Our target is a thioesterase from Pseudomonadota.

Target sequence: MLKRLKEYATTAYQRTFKPMNLYFRMMRILLKCWFNKITQDAFKPTEVDFRVWPLDMDINIHMNNARYLSMMDLGRIHHMGKAGMLKQVFKNKWMPVVAKIDIRYIRPIGPFQKYTLKTEITNFDEKYFHMKQTFICKGHEVAVAHLKGLFLDKHGKKMTSEEILSYLPKTK
Starting binder: SEEEKKEELVDPLMYFFPRHMERLAERIYGSNEGLSEEEKRERYRKAARKLVDAYFEIAEKLQ

Modelled complex:
Amino acid sequence: MLKRLKEYATTAYQRTFKPMNLYFRMMRILLKCWFNKITQDAFKPTEVDFRVWPLDMDINIHMNNARYLSMMDLGRIHHMGKAGMLKQVFKNKWMPVVAKIDIRYIRPIGPFQKYTLKTEITNFDEKYFHMKQTFICKGHEVAVAHLKGLFLDKHGKKMTSEEILSYLPKTK
Amino acid sequence: SEEEKKEELVDPLMYFFPRHMERLAERIYGSNEGLSEEEKRERYRKAARKLVDAYFEIAEKLQ
Repeated sequence: MLKRLKEYATTAYQRTFKPMNLYFRMMRILLKCWFNKITQDAFKPTEVDFRVWPLDMDINIHMNNARYLSMMDLGRIHHMGKAGMLKQVFKNKWMPVVAKIDIRYIRPIGPFQKYTLKTEITNFDEKYFHMKQTFICKGHEVAVAHLKGLFLDKHGKKMTSEEILSYLPKTK
Repeated sequence: SEEEKKEELVDPLMYFFPRHMERLAERIYGSNEGLSEEEKRERYRKAARKLVDAYFEIAEKLQ
């Protein structure tokens, strides 16, 4: 009886969350990055593959602009994970902040199309990491974003880029 | 163990995806309006735990 009630509650829970494809993408990325011990150079670009599903689209039957921003968040979390920074950011209570995003939408991404989100650090100065995120469909850039990001420490103070870089694993 | 992995993921979910956990909590439990910050944090943590449980159950069924 208790096992059967647990199974029923789990099935109802699954029906509630099944249309929310974004949450399972979050789990996929976090699970793989959190327990993954293999890292790469933070300045090496990273790529994550996705597919447009009906919940990603607006009434014009293409991926809506707010979803681009959500997918870009996932791409940056993935990038931090591949660089070996994810646990350090969490442990030290650093807050990643995006100060500016400039995004150009070149071509819409249609239903069920596969796309790759490429994320890379292009430059840094004392205050900011400069990043480029590119949506690629069938070998063509379909959206390109340029971002400025930084970290706040646990007290809310801005961290310098050099401080953050000093925590990177020695994998170069 | 799987149970240790599930428990370990709850707080990172909250930390890296706070707005998503807020929205998820609203879908599960209704409006977060009127809750204290501590009540919100607990509700979002409960939602994150439900998401973790659902993800691992679906992965288990698909193997």

Everything here, structures and binding outcomes alike, is computed rather than measured, and any of it could be wrong.

## Trial 1: K50F

Affinity of the binder for the target following K50F, with the starting design as the parent, is predicted to be maintained. Position 50 sits on the binder's third helix, where Lys50 has no lasting contact with the target. Phe50 does find some, resting against the target's Tyr8 and Ala12. My inference is that this small nonpolar contact at the margin adds too little to matter. The parent stays as it is.

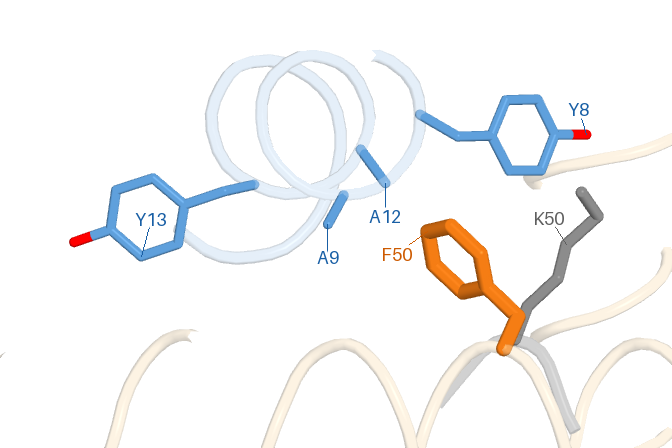
K50F, with the old side chain in gray, the new one in orange and target residues Tyr8, Ala9, Ala12 and Tyr13 in blue. Only one of the repeated predictions is pictured each time, with dashes for its possible hydrogen bonds; a bond that most other predictions lack is treated as absent in the text.

## Trial 2: L9Y + P12F

With L9Y + P12F in place, the binder plausibly binds the target far worse than the parent does. Both positions are on the first helix. In the parent, Leu9 sits against the target's Leu30, Trp34 and Phe35, and Pro12 against Leu30, Trp34 and Phe90. The model can't place either new side chain reliably, so there are no new contacts to read. Perhaps two bulky rings are too large for this surface, but the pair can't tell us which one hurts. The parent is kept.

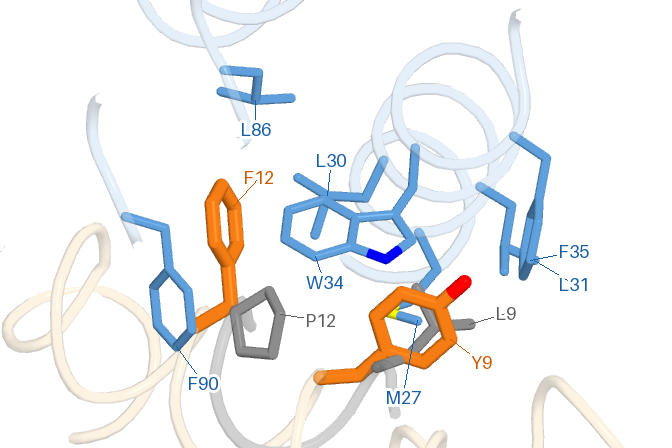
L9Y and P12F, drawn with target residues Met27, Leu30, Leu31, Trp34, Phe35, Leu86 and Phe90.

## Trial 3: H20W

It would seem that H20W leaves predicted affinity for the target higher than the parent's. His20, on the second helix, touches the target's Leu22, Tyr23 and Met26, and its backbone hydrogen-bonds to Tyr23. Trp20 keeps all of that and adds Ser70 and Leu74. Nearby, the binder's Leu13 and Met21 each gain contact with Met26. A larger aromatic side chain likely covers more of this mostly nonpolar patch. H20W is carried forward, and the design bearing it becomes the parent.

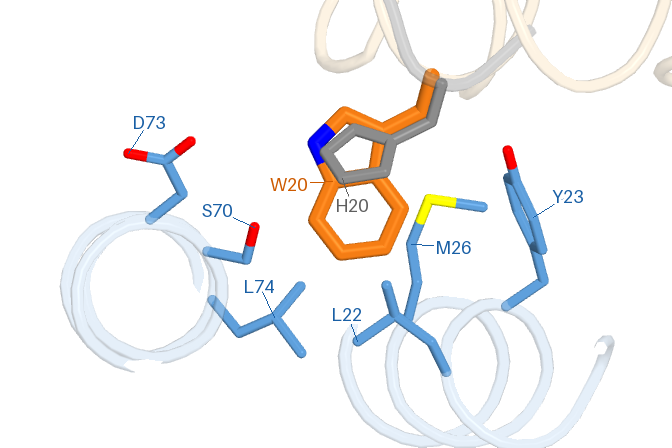
H20W, drawn with target residues Leu22, Tyr23, Met26, Ser70, Asp73 and Leu74.

## Trial 4: E8Q + R27L

Binding of this binder to the target, given E8Q + R27L, is predicted to drop far below the parent's. Glu8, on the first helix, hydrogen-bonds to the target's Trp34 and lies against Trp34 and Phe35. Gln8 keeps only Phe35. On the second helix, Arg27 touches the target's Pro19, and Leu27 all but loses it. Losing the polar link to Trp34 may be part of the cost, though the two substitutions come together and the blame can't be divided. Neither is kept.

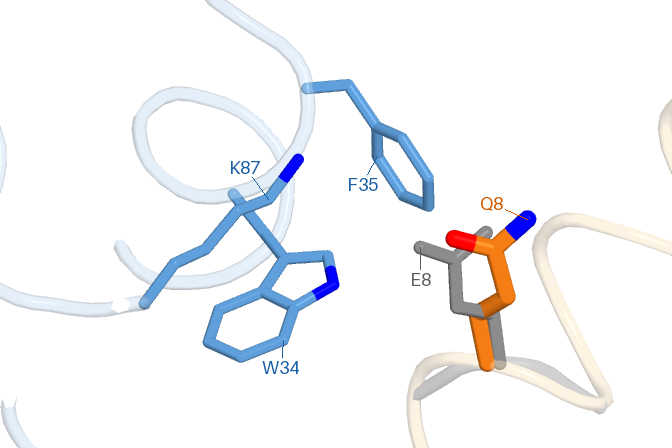
E8Q, drawn with target residues Trp34, Phe35 and Lys87.

## Trial 5: P12M + W20H

With the parent as the baseline, P12M + W20H is predicted to lower affinity for the target by a large margin. W20H undoes the substitution from trial 3. His20 now meets only Met26 and Ser70, so Leu22, Tyr23, Leu74 and the backbone hydrogen bond to Tyr23 are gone, and the binder's Met21 loses Met26. Met12, on the first helix, keeps Trp34 and adds Leu30. The smaller ring at 20 probably covers less of the target, but P12M may contribute too. The parent keeps Pro12 and Trp20.

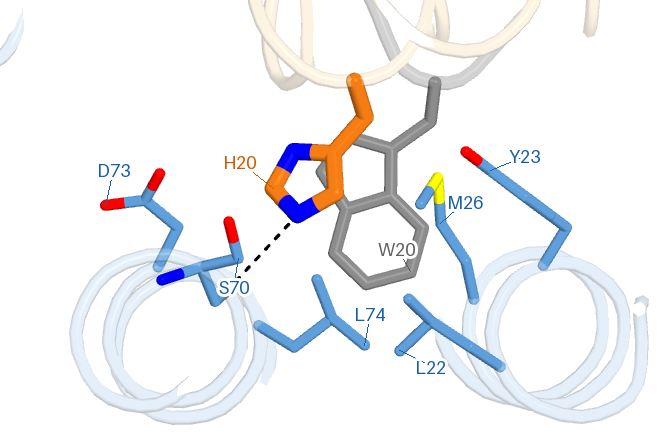
W20H, drawn with target residues Leu22, Tyr23, Met26, Ser70, Asp73 and Leu74.

## Trial 6: Y15H

As for Y15H, the binder ends up with better predicted binding than the parent. Tyr15, on the first helix, lies against the target's Phe90, Lys93 and Trp94, and its side chain hydrogen-bonds to the backbone of Lys93 and Trp94. His15 keeps Phe90, Lys93 and the bond to Trp94's backbone. That is fewer contacts, not more, so the contacts don't explain the gain. What we can say is that His, also aromatic and polar, retains the main features of the site. Y15H joins H20W in the new parent.

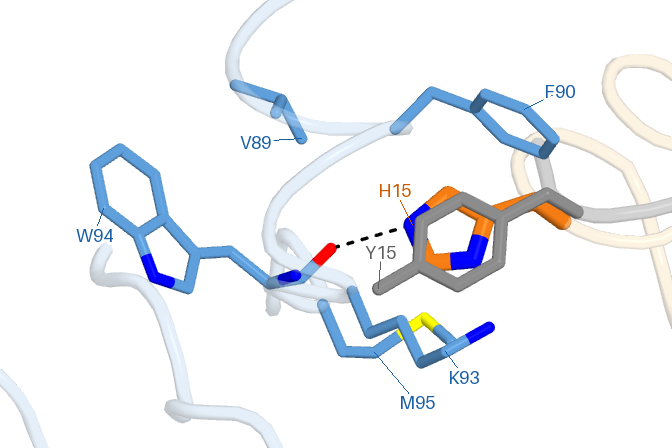
Y15H, drawn with target residues Val89, Phe90, Lys93, Trp94 and Met95.

## Trial 7: L13F + M21I

Affinity of the binder for the target following L13F + M21I, with the parent as reference, is predicted to decrease sharply. On the first helix, Phe13 touches the same target residues as Leu13 did: Met26, Met27 and Leu30. On the second, Met21 rests on Tyr23 and Met26, while Ile21 holds no lasting contact. The binder's Trp20 also loses Leu74. The visible loss is around position 21, perhaps because Ile has a different shape from Met, but the pair doesn't isolate it. Both are dropped.

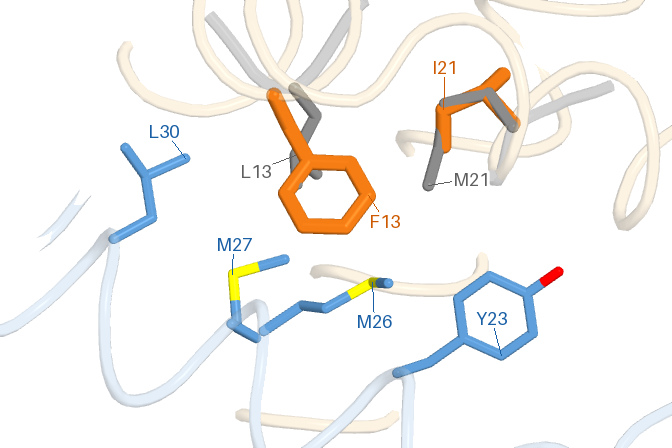
L13F and M21I, drawn with target residues Tyr23, Met26, Met27 and Leu30.

## Trial 8: L13F + K50P

With L13F + K50P in place, the binder plausibly binds the target far worse than the parent. Leu13 touches the target's Met26, Met27 and Leu30; Lys50, on the third helix, touches nothing steadily. The model gives no trustworthy placement for either replacement. Proline is known to disrupt helices, so K50P may disturb the binder's own fold, but L13F is there as well and the cause stays open. The parent is unchanged.

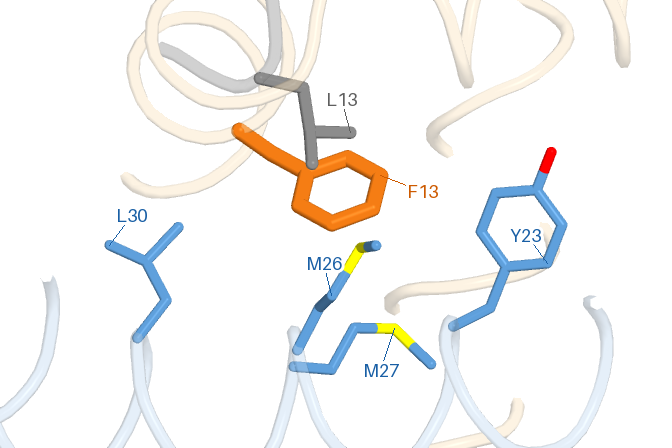
L13F, drawn with target residues Tyr23, Met26, Met27 and Leu30.

## Trial 9: L24Y + Y55T

It would seem that L24Y + Y55T leaves predicted affinity for the target about where it was in the parent. On the second helix, Tyr24 keeps Leu24's contact with the target's Tyr23 and the backbone hydrogen bond to it. On the third, Tyr55 touches Phe24, Met27, Arg28 and Leu31, whereas the smaller Thr55 reaches only Met27. The binder's Glu8, Trp20 and Met21 each lose a contact too. On those losses one might expect a penalty, and the contacts don't explain its absence. The parent stands.

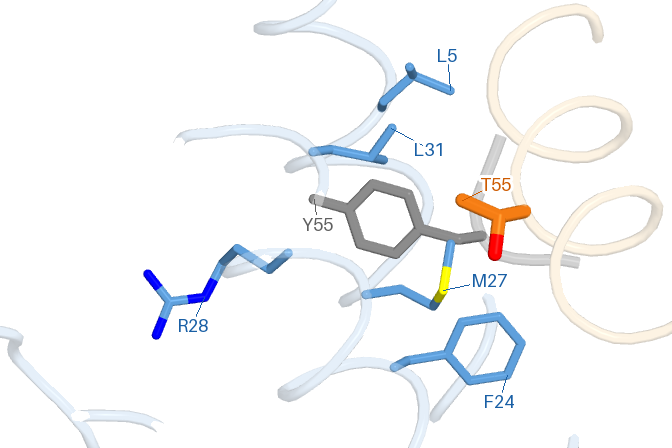
Y55T, drawn with target residues Leu5, Phe24, Met27, Arg28 and Leu31.

## Trial 10: R23E + R27E

Binding of this binder to the target, given R23E + R27E, is predicted to rise above the parent's. Both positions are on the second helix. Arg23 only grazes the target's Tyr23. Glu23 instead forms a salt bridge with Lys18 and a hydrogen bond with Tyr13. At 27, Arg has no steady contact, and Glu merely brushes Phe17. Swapping positive for negative charge near the target's Lys18 is a sensible reason for the gain, though the two substitutions aren't separated. Both are carried forward, alongside Trp20 and His15.

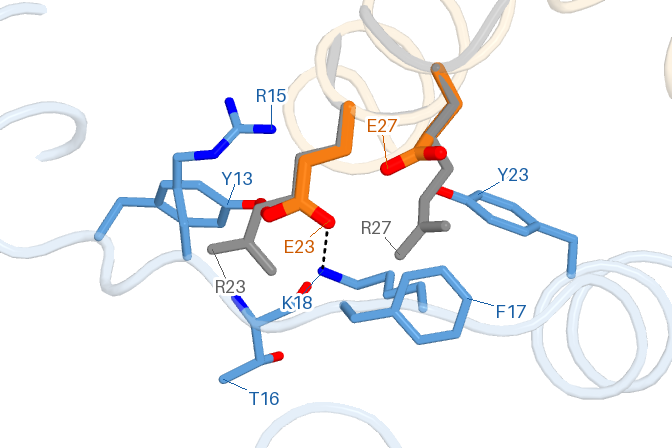
R23E and R27E, with the old binder laid onto the new pose and target residues Tyr13, Arg15, Thr16, Phe17, Lys18 and Tyr23 drawn.

## Trial 11: P12Y + F16V

With the parent as the baseline, P12Y + F16V is predicted to lower affinity for the target by a wide margin. Both lie on the first helix. Pro12 sits against the target's Trp34 and Phe90, and Phe16 touches Ile77, Leu86, Val89, Phe90 and Pro96. Neither new side chain is placed with any certainty. Val is much smaller than Phe and may leave that nonpolar site underfilled, but P12Y could be as much to blame. The parent is retained.

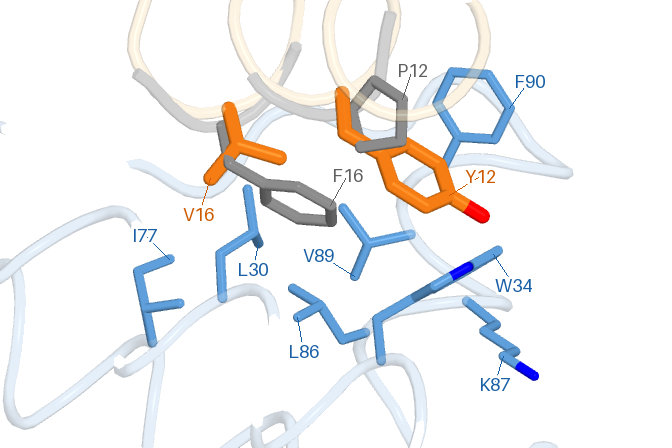
P12Y and F16V, drawn with target residues Leu30, Trp34, Ile77, Leu86, Lys87, Val89 and Phe90.

## Trial 12: D11V

As for D11V, the binder ends up with far worse predicted binding than the parent. Asp11, on the first helix, lies against the target's Phe90, and so does Val11. The change shows elsewhere: the binder shifts on the target, Glu23 loses its salt bridge with Lys18, and Leu51 and Ala54 lose Phe24. Removing a negative charge may matter, but position 11's own contact gives no direct explanation. Asp11 remains in the parent.

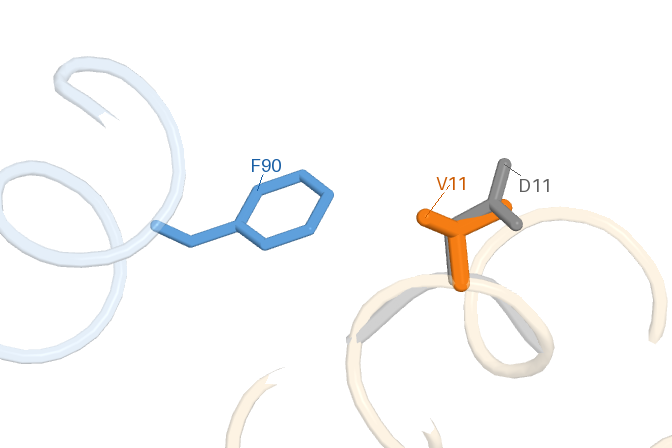
D11V, with the old binder laid onto the new pose and target residue Phe90 drawn.

## Trial 13: F16I

Affinity of the binder for the target following F16I, with the parent as reference, is predicted to decrease greatly. This time position 16 is changed alone. Ile16 keeps the target's Ile77 and Leu86 and picks up Trp34, but loses Val89, Phe90 and Pro96. The binder's His15 gains Val89, while Glu23 loses its salt bridge with Lys18. A likely reason is that Ile, smaller and without an aromatic ring, fills the site less well than Phe. The parent keeps Phe16.

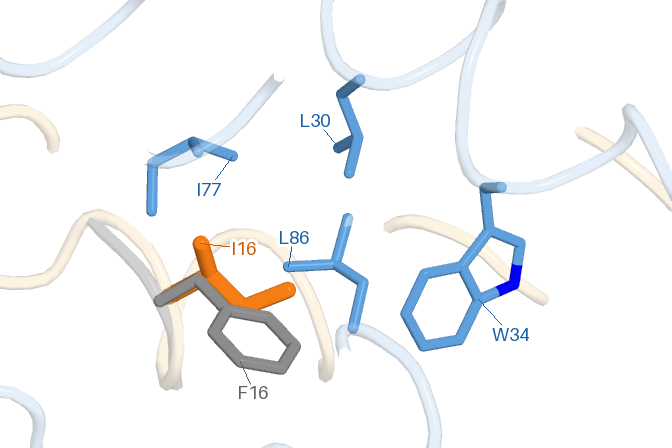
F16I, with the old binder laid onto the new pose and target residues Leu30, Trp34, Ile77 and Leu86 drawn.

## Trial 14: R19H

With R19H in place, the binder plausibly binds the target worse than the parent. Arg19, at the second helix, rests on the target's Ala9 and Tyr13. His19 has no steady contact, and the binder's Glu23 loses its salt bridge with Lys18. Ala54 gains Phe17 in exchange. The shorter His side chain probably can't cover the same ground as Arg. Arg19 stays.

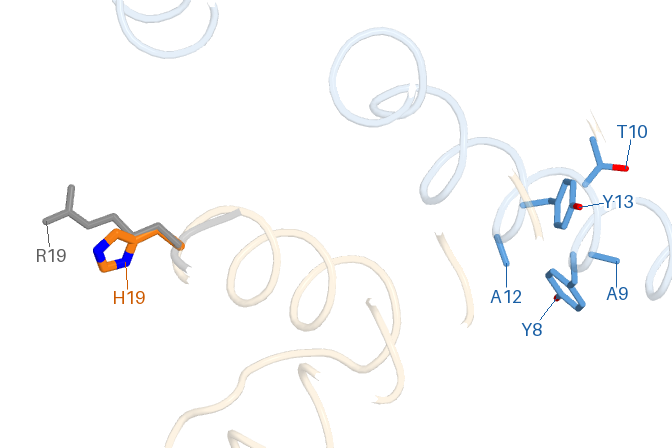
R19H, drawn with target residues Tyr8, Ala9, Thr10, Ala12 and Tyr13.

## Trial 15: M21E

It would seem that M21E leaves predicted affinity for the target far lower than the parent's. Met21, on the second helix, touches the target's Tyr23 and Met26; Glu21 holds neither. Around it, the binder's Leu13 loses Met26, and Trp20 loses Ser70 and Leu74. A charged side chain is probably a poor match for this largely nonpolar spot. Met21 is kept in the parent.

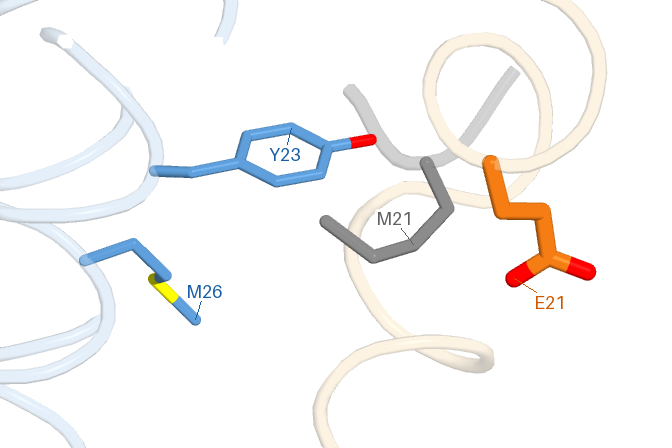
M21E, drawn with target residues Tyr23 and Met26.

## Trial 16: W20F + E23A

Binding of this binder to the target, given W20F + E23A, is predicted to drop far below the parent's. Both are on the second helix. Phe20 keeps the target's Leu22, Tyr23, Met26 and Ser70, but loses Lys18, Leu74, the hydrogen bond to Asp73 and the backbone one to Tyr23. Ala23 gives up the salt bridge with Lys18 and the hydrogen bond to Tyr13. Lost polar and charged contacts plausibly account for the fall, without telling us which substitution costs more. The parent holds.

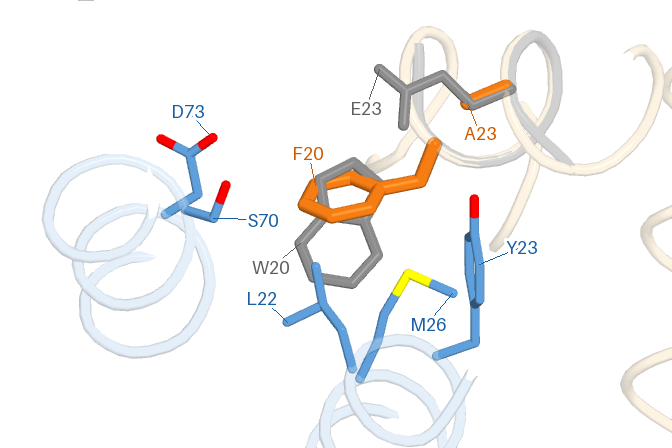
W20F and E23A, with the old binder laid onto the new pose and target residues Leu22, Tyr23, Met26, Ser70 and Asp73 drawn.

## Trial 17: L13M

With the parent as the baseline, L13M is predicted to lower affinity for the target. Met13, on the first helix, touches the same target residues as Leu13: Met26, Met27 and Leu30. The one recorded loss is remote, Glu23's salt bridge with Lys18. So the local contacts don't explain the result, and a subtle difference in fit is only a guess. Leu13 stays in the parent.

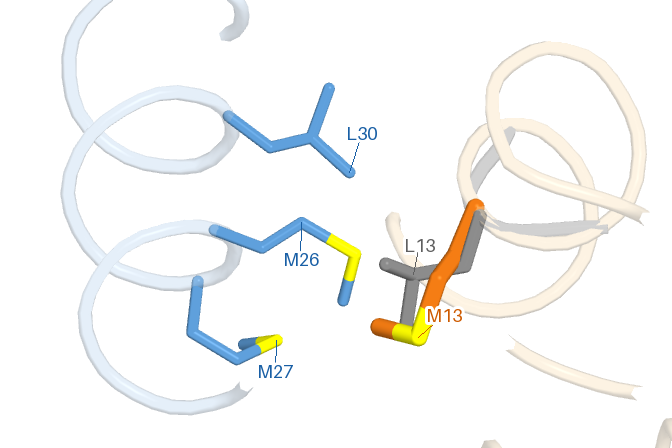
L13M, with the old binder laid onto the new pose and target residues Met26, Met27 and Leu30 drawn.

## Trial 18: L9F

As for L9F, the binder ends up with far worse predicted binding than the parent. Phe9, on the first helix, keeps the target's Leu30 and Trp34 and adds Met27 and Leu31, but loses Phe35. The binder's Glu8 also loses its contact with Trp34. The larger ring may disturb its surroundings even while touching more residues. Leu9 is retained.

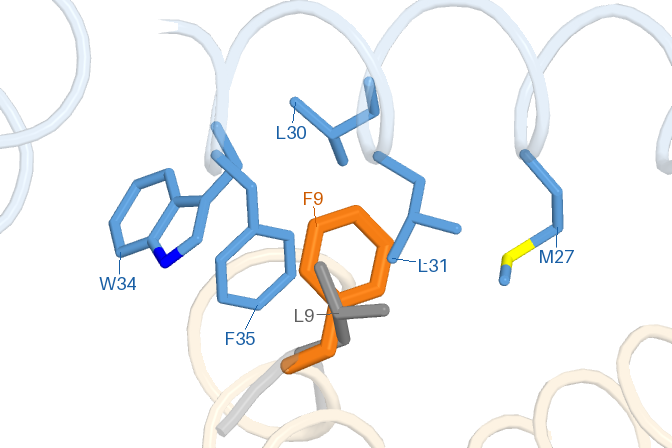
L9F, drawn with target residues Met27, Leu30, Leu31, Trp34 and Phe35.

## Where the design ends up

The best design is the parent from trial 10, carrying Y15H + H20W + R23E + R27E. Its predicted binding is far better than the starting design's.

Final binder: SEEEKKEELVDPLMHFFPRWMEELAEEIYGSNEGLSEEEKRERYRKAARKLVDAYFEIAEKLQ

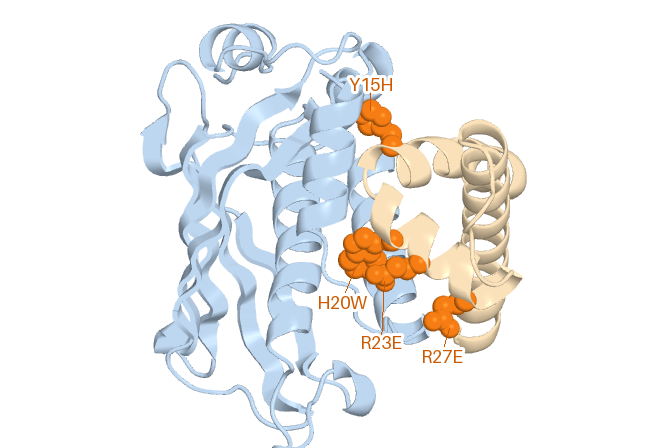
The whole final complex, with the target in pale blue, the binder in pale orange and the side chains that differ from the start as orange spheres.

## What this target wants from a binder

The predictions favor a well-fitted nonpolar face on the first helix. Leu9 and Leu13 do better than the alternatives tried, and similar or even extra contacts don't rescue a replacement. Phe16 should stay large and aromatic, beside Ile77, Leu86, Val89, Phe90 and Pro96. Pro12 is best left alone, with some doubt, since it is only ever changed in company. Asp11 and Glu8 also look worth keeping, although E8Q is never tested alone.

On the second helix, they favor Trp at 20, broad and aromatic, and Met at 21, nonpolar and flexible. Arg19 is preferred to His. Glu23 suits the target's Lys18, though its benefit is never separated from that of R27E. His15 is favored over Tyr for reasons the contacts don't show.

The third helix looks more forgiving: K50F changes little, and Y55T is tolerated alongside L24Y. What the predictions advise against is charge at 21, extra bulk at 9, a smaller side chain at 16, and counting contacts as if they were affinity.